# A nanobody against a Kairosalinivirus tail assembly chaperone

The starting design was a 113-residue nanobody (VHH) that could not be placed with confidence anywhere on its target, a tail assembly chaperone from Kairosalinivirus. All structures and changes in binding described here were computed, and none was measured.

Target: MADYEIQGYEFNLVPRTKANIDSVQSIIEDNEEKRRKMIQFVQDLAEDKDDPTDLDTDEAEAKAKEELGYAEVMNQWELRRAIFKEALSGPTDQLDMEQVTWDQLEEVRTDFLPPSMRYLDVLDAS

Starting nanobody: DVQLVESGGGLVQPGGSLRLSCAASESIFIFSNLAWYRQGPGEQRELVAVISVNGSTRYADSVKGRFTISRDNAKNMVYLLMSNLRPEDTAVYYCNRYKKEPWGQGTQVTVSS

Residues are numbered sequentially along each chain, without an antibody numbering scheme. Each round was compared with the parent sequence, meaning the best design up to that point.

## The CDR1 loop

Round 1 made the swap N33->H in the binder's CDR1, and the design scored above the starting sequence. A defined pose emerged, with H33 hydrogen-bonded to the backbone of target P52 and L55 and resting against target T53 and T57. Histidine offers a compact ring with polar nitrogens, which plausibly suited this exposed backbone. The swap was kept.

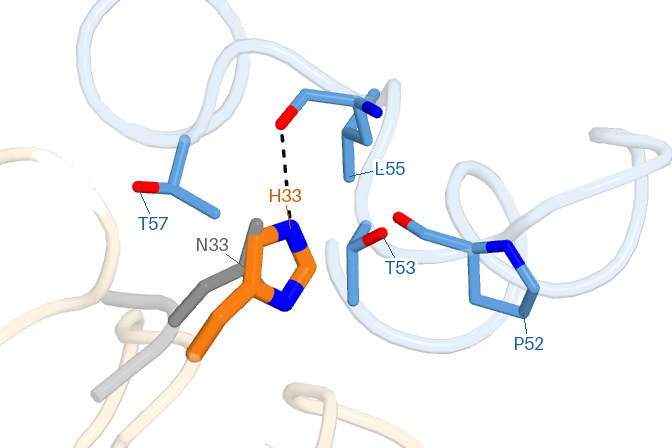
N33->H beside target P52, T53, L55 and T57, with the old side chain gray, the new one orange and target residues blue. Each close-up shows one of several predicted models, with close polar atoms joined by dashes; the text goes by what most predictions agree on, which may be fewer bonds.

In round 2, S27->P + F31->W, both in CDR1, scored far above the parent sequence. Binder S27 had lacked a lasting contact, whereas proline lay against target V73 and N75. F31 had sat among target M38, I39, V42 and E61, with a backbone hydrogen bond to target T57. Tryptophan lost that bond but retained the packing, reached target V73 and hydrogen-bonded to E61, as its indole NH allows.

Elsewhere, binder E26 gained a hydrogen bond to target N75, binder I28 met target E61, and framework N73 formed a backbone hydrogen bond with target R35. Binder V50 drew away from target T53, and binder N54 from target A46 and P52. Both swaps were carried forward, though their separate shares of the gain were unknown.

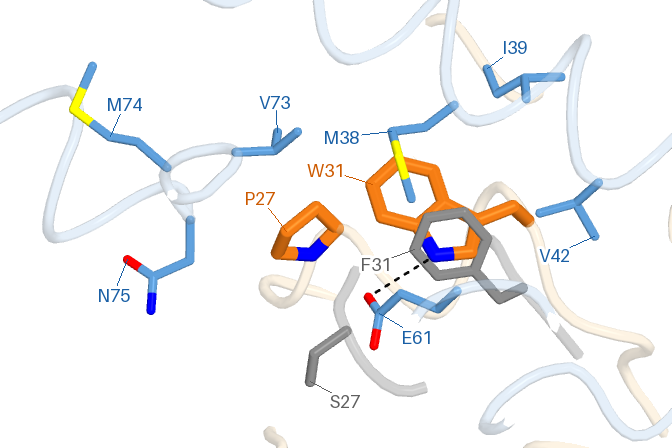
S27->P + F31->W, with target M38, I39, V42, E61, V73, M74 and N75.

Round 3 tried I30->A, which scored above its parent. Isoleucine had touched target R35 and I39, while alanine touched only I39. The contacts alone did not explain the gain, although a smaller side chain may have let the loop settle against the target helix. This design became the parent sequence.

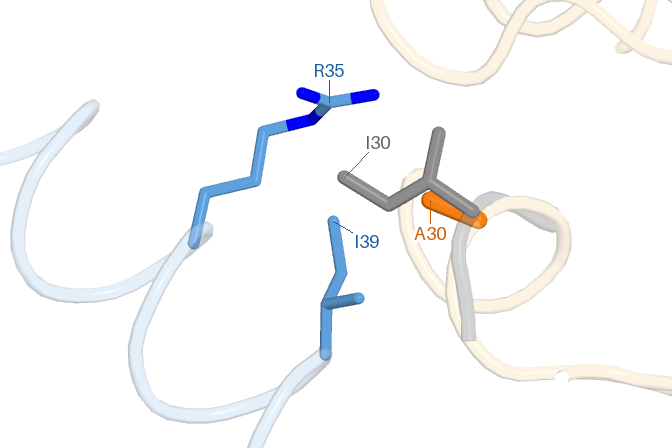
I30->A next to target R35 and I39.

## CDR1 and its neighboring loops

The pair H33->N + N54->D scored below the parent sequence in round 4. Binder N33 retained target T53 and the backbone bond to L55, but lost T57 and the bond to P52. In CDR2, N54 had only grazed target Q43, A46 and E47, and aspartate leaned on target P52 instead. The salt bridge from binder R58 to target D51 also disappeared. Losing histidine probably hurt, given round 1, but a new negative charge near an acidic surface may have contributed. Neither swap was kept.

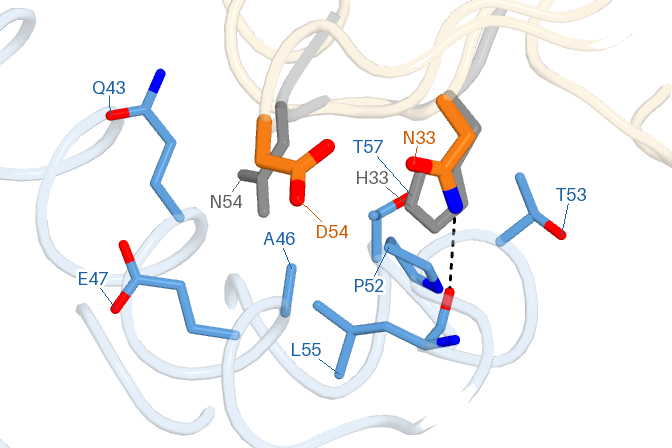
H33->N + N54->D, with target Q43, A46, E47, P52, T53, L55 and T57.

Round 5, K99->R in CDR3, scored level with the parent. Neither side chain engaged the target consistently, so exchanging one positive residue for another presumably altered little. Lysine stayed.

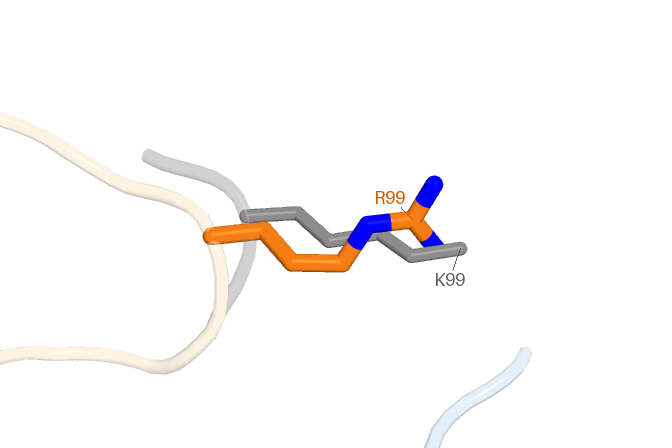
K99->R, with no target residue near enough to be drawn.

With A30->V + W31->V, round 6 scored far below the parent sequence. Binder position 30 lost its hold on target I39. Valine at 31 still met target M38, I39 and V42, but gave up the contacts tryptophan made in this parent with R35, V73 and E61, including the hydrogen bond. Binder N54 picked up target A46. The missing indole was a likely cause, although this round could not separate the swaps, and both were dropped.

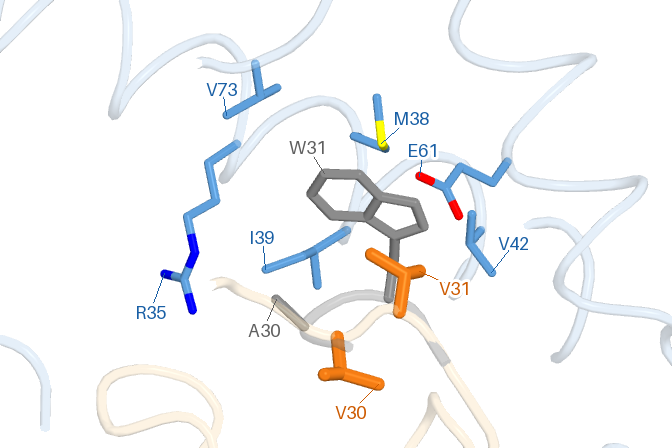
A30->V + W31->V among target R35, M38, I39, V42, E61 and V73.

W31->P, in round 7, scored below the parent and was set aside. Proline touched target M38, I39 and E61, but lost R35, V42, V73 and the hydrogen bond. The neighboring part of CDR1 also shifted, as binder E26 and P27 left the target's V73 and N75 region for Q76. Proline's small ring apparently could not span the surface that tryptophan covered.

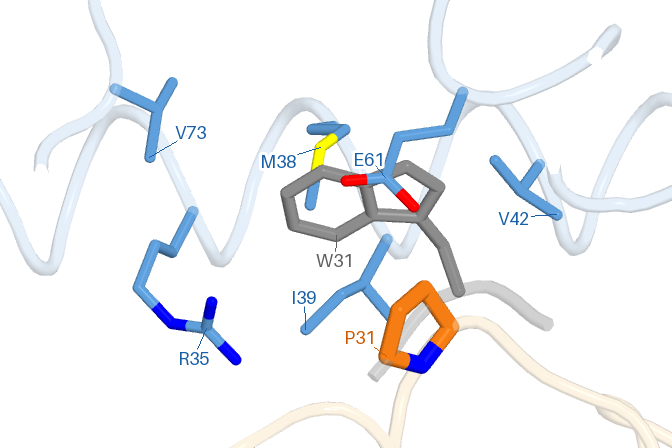
W31->P, with target R35, M38, I39, V42, E61 and V73.

In round 8, I28->V scored about the same as the parent sequence. Binder I28 had rested on target E61, which the shorter valine only brushed, suggesting that this contact was worth little. The parent was retained.

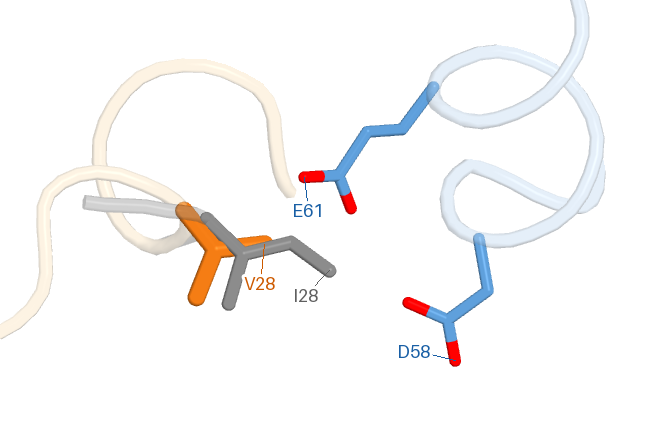
I28->V near target D58 and E61.

## Around the target's D51 to E61 stretch

Round 9 introduced R58->Y in CDR2, and the design scored on a par with its parent. Arginine had formed a salt bridge with target D51 and a hydrogen bond with target T53. Tyrosine hydrogen-bonded to D51 and lay against T53, while binder N54 gained target A46. A neutral donor with a ring seemed able to stand in for the charge, but offered no advantage, so arginine remained.

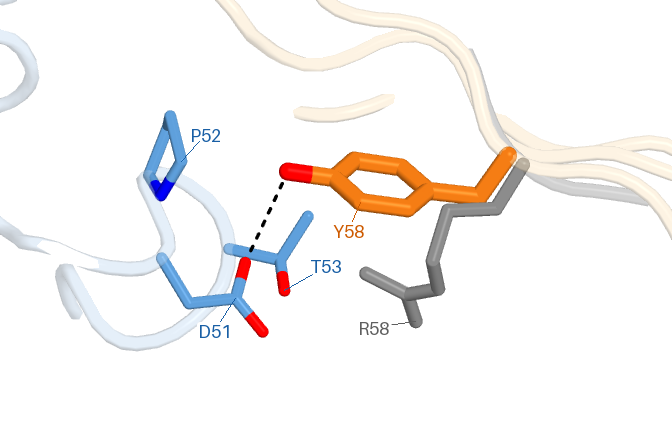
R58->Y beside target D51, P52 and T53.

I28->S left round 10 roughly even with the parent sequence and was not adopted. Like valine, serine made only glancing contact with target E61, and binder S52 moved against target P52. Position 28 therefore appeared to need neither bulk nor a hydrophobic side chain.

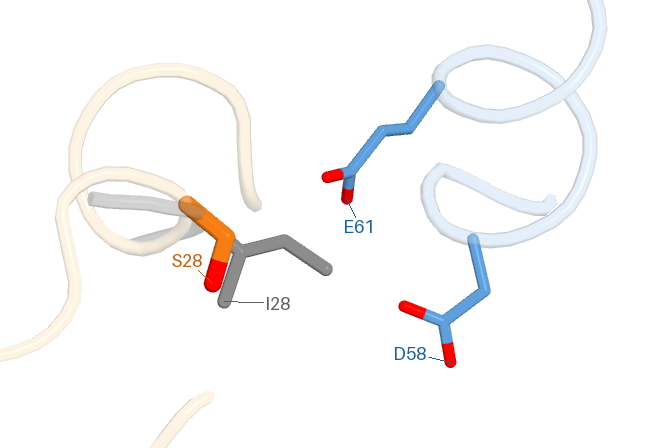
I28->S near target D58 and E61.

Round 11 tested S52->D in CDR2, which scored neither clearly above nor below the parent. Binder S52 had skimmed target P52 and T53, and aspartate sat more closely against P52. Neither that contact nor the added charge brought a net predicted gain, and serine stayed.

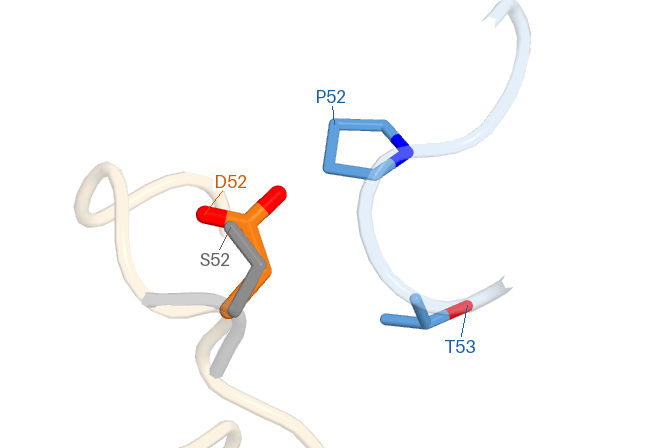
Binder S52->D facing target P52 and T53.

H33->G scored below the parent sequence in round 12. Without a side chain, the position lost its hydrogen bonds to the backbone of target P52 and L55 and its contact with T53, keeping only a faint touch on T57. Binder V50 and S52 closed in on target T53 and P52, respectively, but apparently could not compensate. Histidine was retained.

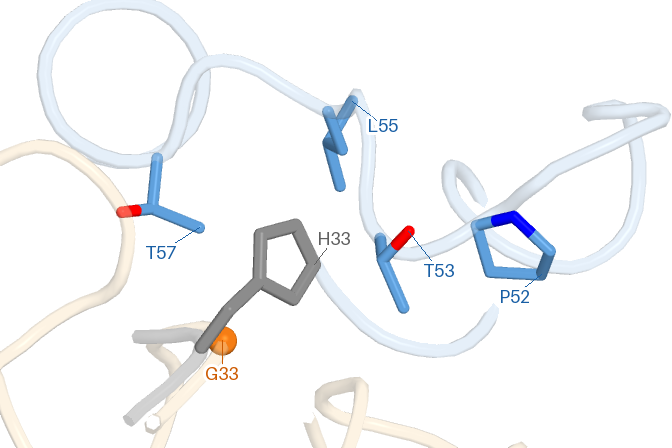
H33->G, with target P52, T53, L55 and T57.

In round 13, the CDR2 pair S52->R + V53->Q scored far below the parent and was discarded. Binder S52 had been marginal, but binder V53 had nestled against target V42 and Q43, with a backbone hydrogen bond to Q43. The variant could not be positioned reliably. Longer, polar side chains may have crowded the interface or spoiled the valine's fit, but neither swap could be singled out.

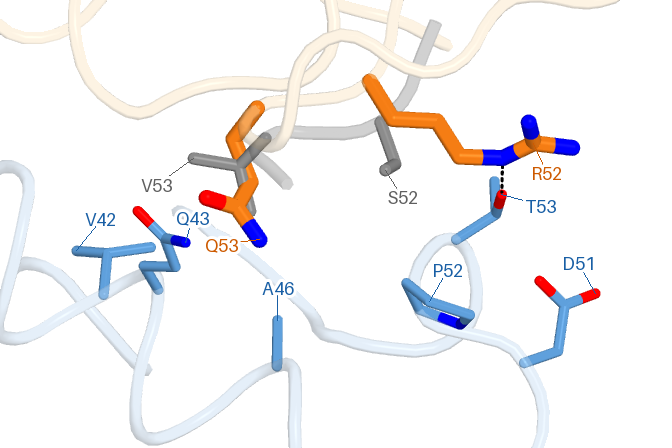
S52->R + V53->Q, with target V42, Q43, A46, D51, P52 and T53.

Round 14, H33->F, scored far below the parent sequence, and the model no longer settled on a pose. Phenylalanine is larger than histidine and has no side-chain donor for the backbone of target P52 and L55. A ring alone was evidently insufficient, and the swap was rejected.

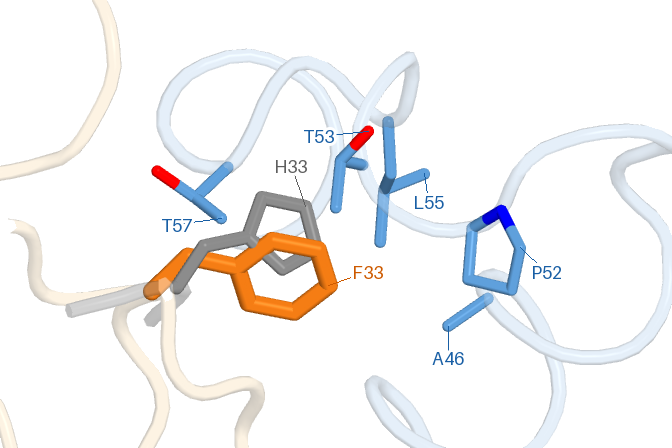
H33->F, with target A46, P52, T53, L55 and T57.

## The target's helices and adjoining loop

W31->V by itself scored far below the parent in round 15. Valine touched target M38, I39, V42 and E61, but lost R35, V73 and the hydrogen bond to E61, while binder N54 gained target A46. This swap was thus sufficient for a large drop like that of round 6, leaving the effect of A30->V unresolved. Both small replacements argued for keeping tryptophan, though the contacts did not explain why proline cost less than valine.

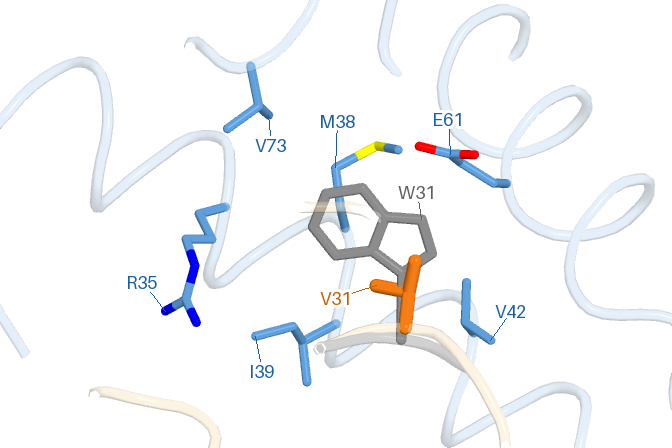
W31->V among target R35, M38, I39, V42, E61 and V73.

Round 16 combined S32->K in CDR1 with V53->T in CDR2 and scored far below the parent sequence. Binder S32 had just reached target T57, and binder V53 had lain on target V42 and Q43. No dependable pose remained. Lysine may have lacked room, or threonine's hydroxyl may have suited the nonpolar contact poorly. Both were dropped without the cause being isolated.

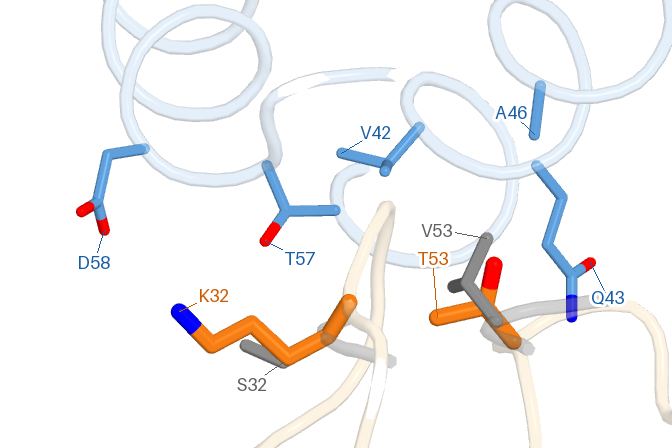
S32->K + V53->T laid onto the earlier design's pose, with target V42, Q43, A46, T57 and D58.

H33->Y, in round 17, scored far below the parent and was not kept. Tyrosine hydrogen-bonded to the backbone of target P52 and touched P52 and T53, but lost L55 and T57. Binder W31 also lost its hydrogen bond to target E61. Since phenylalanine and tyrosine both cost more than glycine, excess size at position 33 seemed more damaging than an empty space.

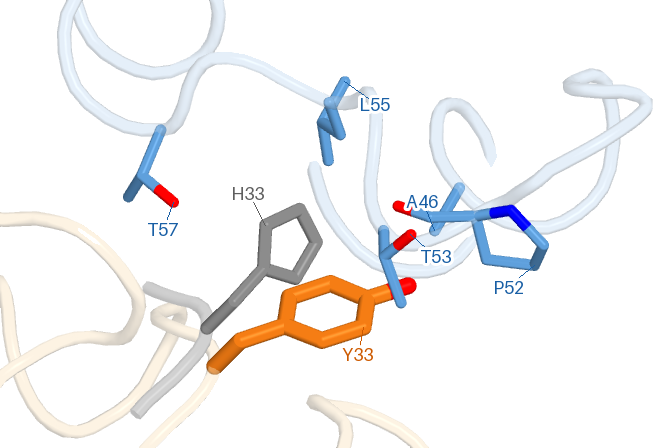
H33->Y, with target A46, P52, T53, L55 and T57.

Round 18 made the CDR3 swap R97->P, which scored below the parent sequence. Arginine had formed a salt bridge with target D58, whereas proline had no persistent partner. The lost charge pair was a likely reason, although proline may also have reshaped the loop. Arginine stayed.

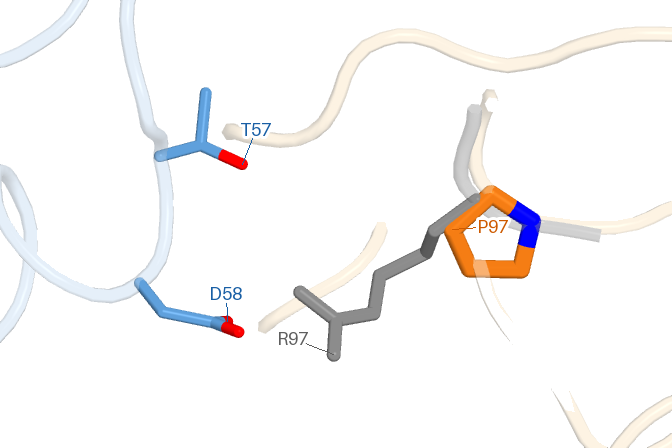
R97->P near target T57 and D58.

## What this target wants from a binder

The best design was that of round 3, carrying S27->P + I30->A + F31->W + N33->H. It scored far above the start and had a confidently predicted interface.

Final nanobody: DVQLVESGGGLVQPGGSLRLSCAASEPIFAWSHLAWYRQGPGEQRELVAVISVNGSTRYADSVKGRFTISRDNAKNMVYLLMSNLRPEDTAVYYCNRYKKEPWGQGTQVTVSS

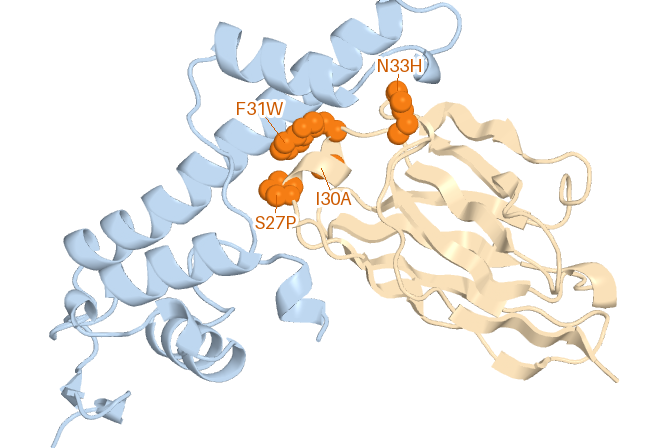
The final complex, with the target pale blue, the binder pale orange and side chains that differ from the start as orange spheres.

The predictions favored an interface centered on CDR1. Binder position 31 called for a large aromatic side chain, with tryptophan covering the target's M38, I39 and V42 patch and hydrogen-bonding to E61. Position 33 called for histidine, compact and polar enough to meet the backbone of target P52 and L55. Alanine was preferred to isoleucine at 30, and proline at 27 fitted against target V73 and N75, though its own contribution was never isolated.

Around this core, the models supported keeping binder V53 against target V42 and Q43, and a positive charge at binder 97 for target D58. That aspartate also paired with binder K100, while binder Y98 rested on target T53, but neither binder residue was varied. Binder 58 accepted arginine or tyrosine opposite target D51, and positions 28, 52 and 99 tolerated the single swaps tried.

The predictions argued against small residues at binder 31, glycine or larger rings at 33, and proline at 97. They also disfavored both pairs that replaced V53 with a polar residue while placing a long, positive side chain at 32 or 52.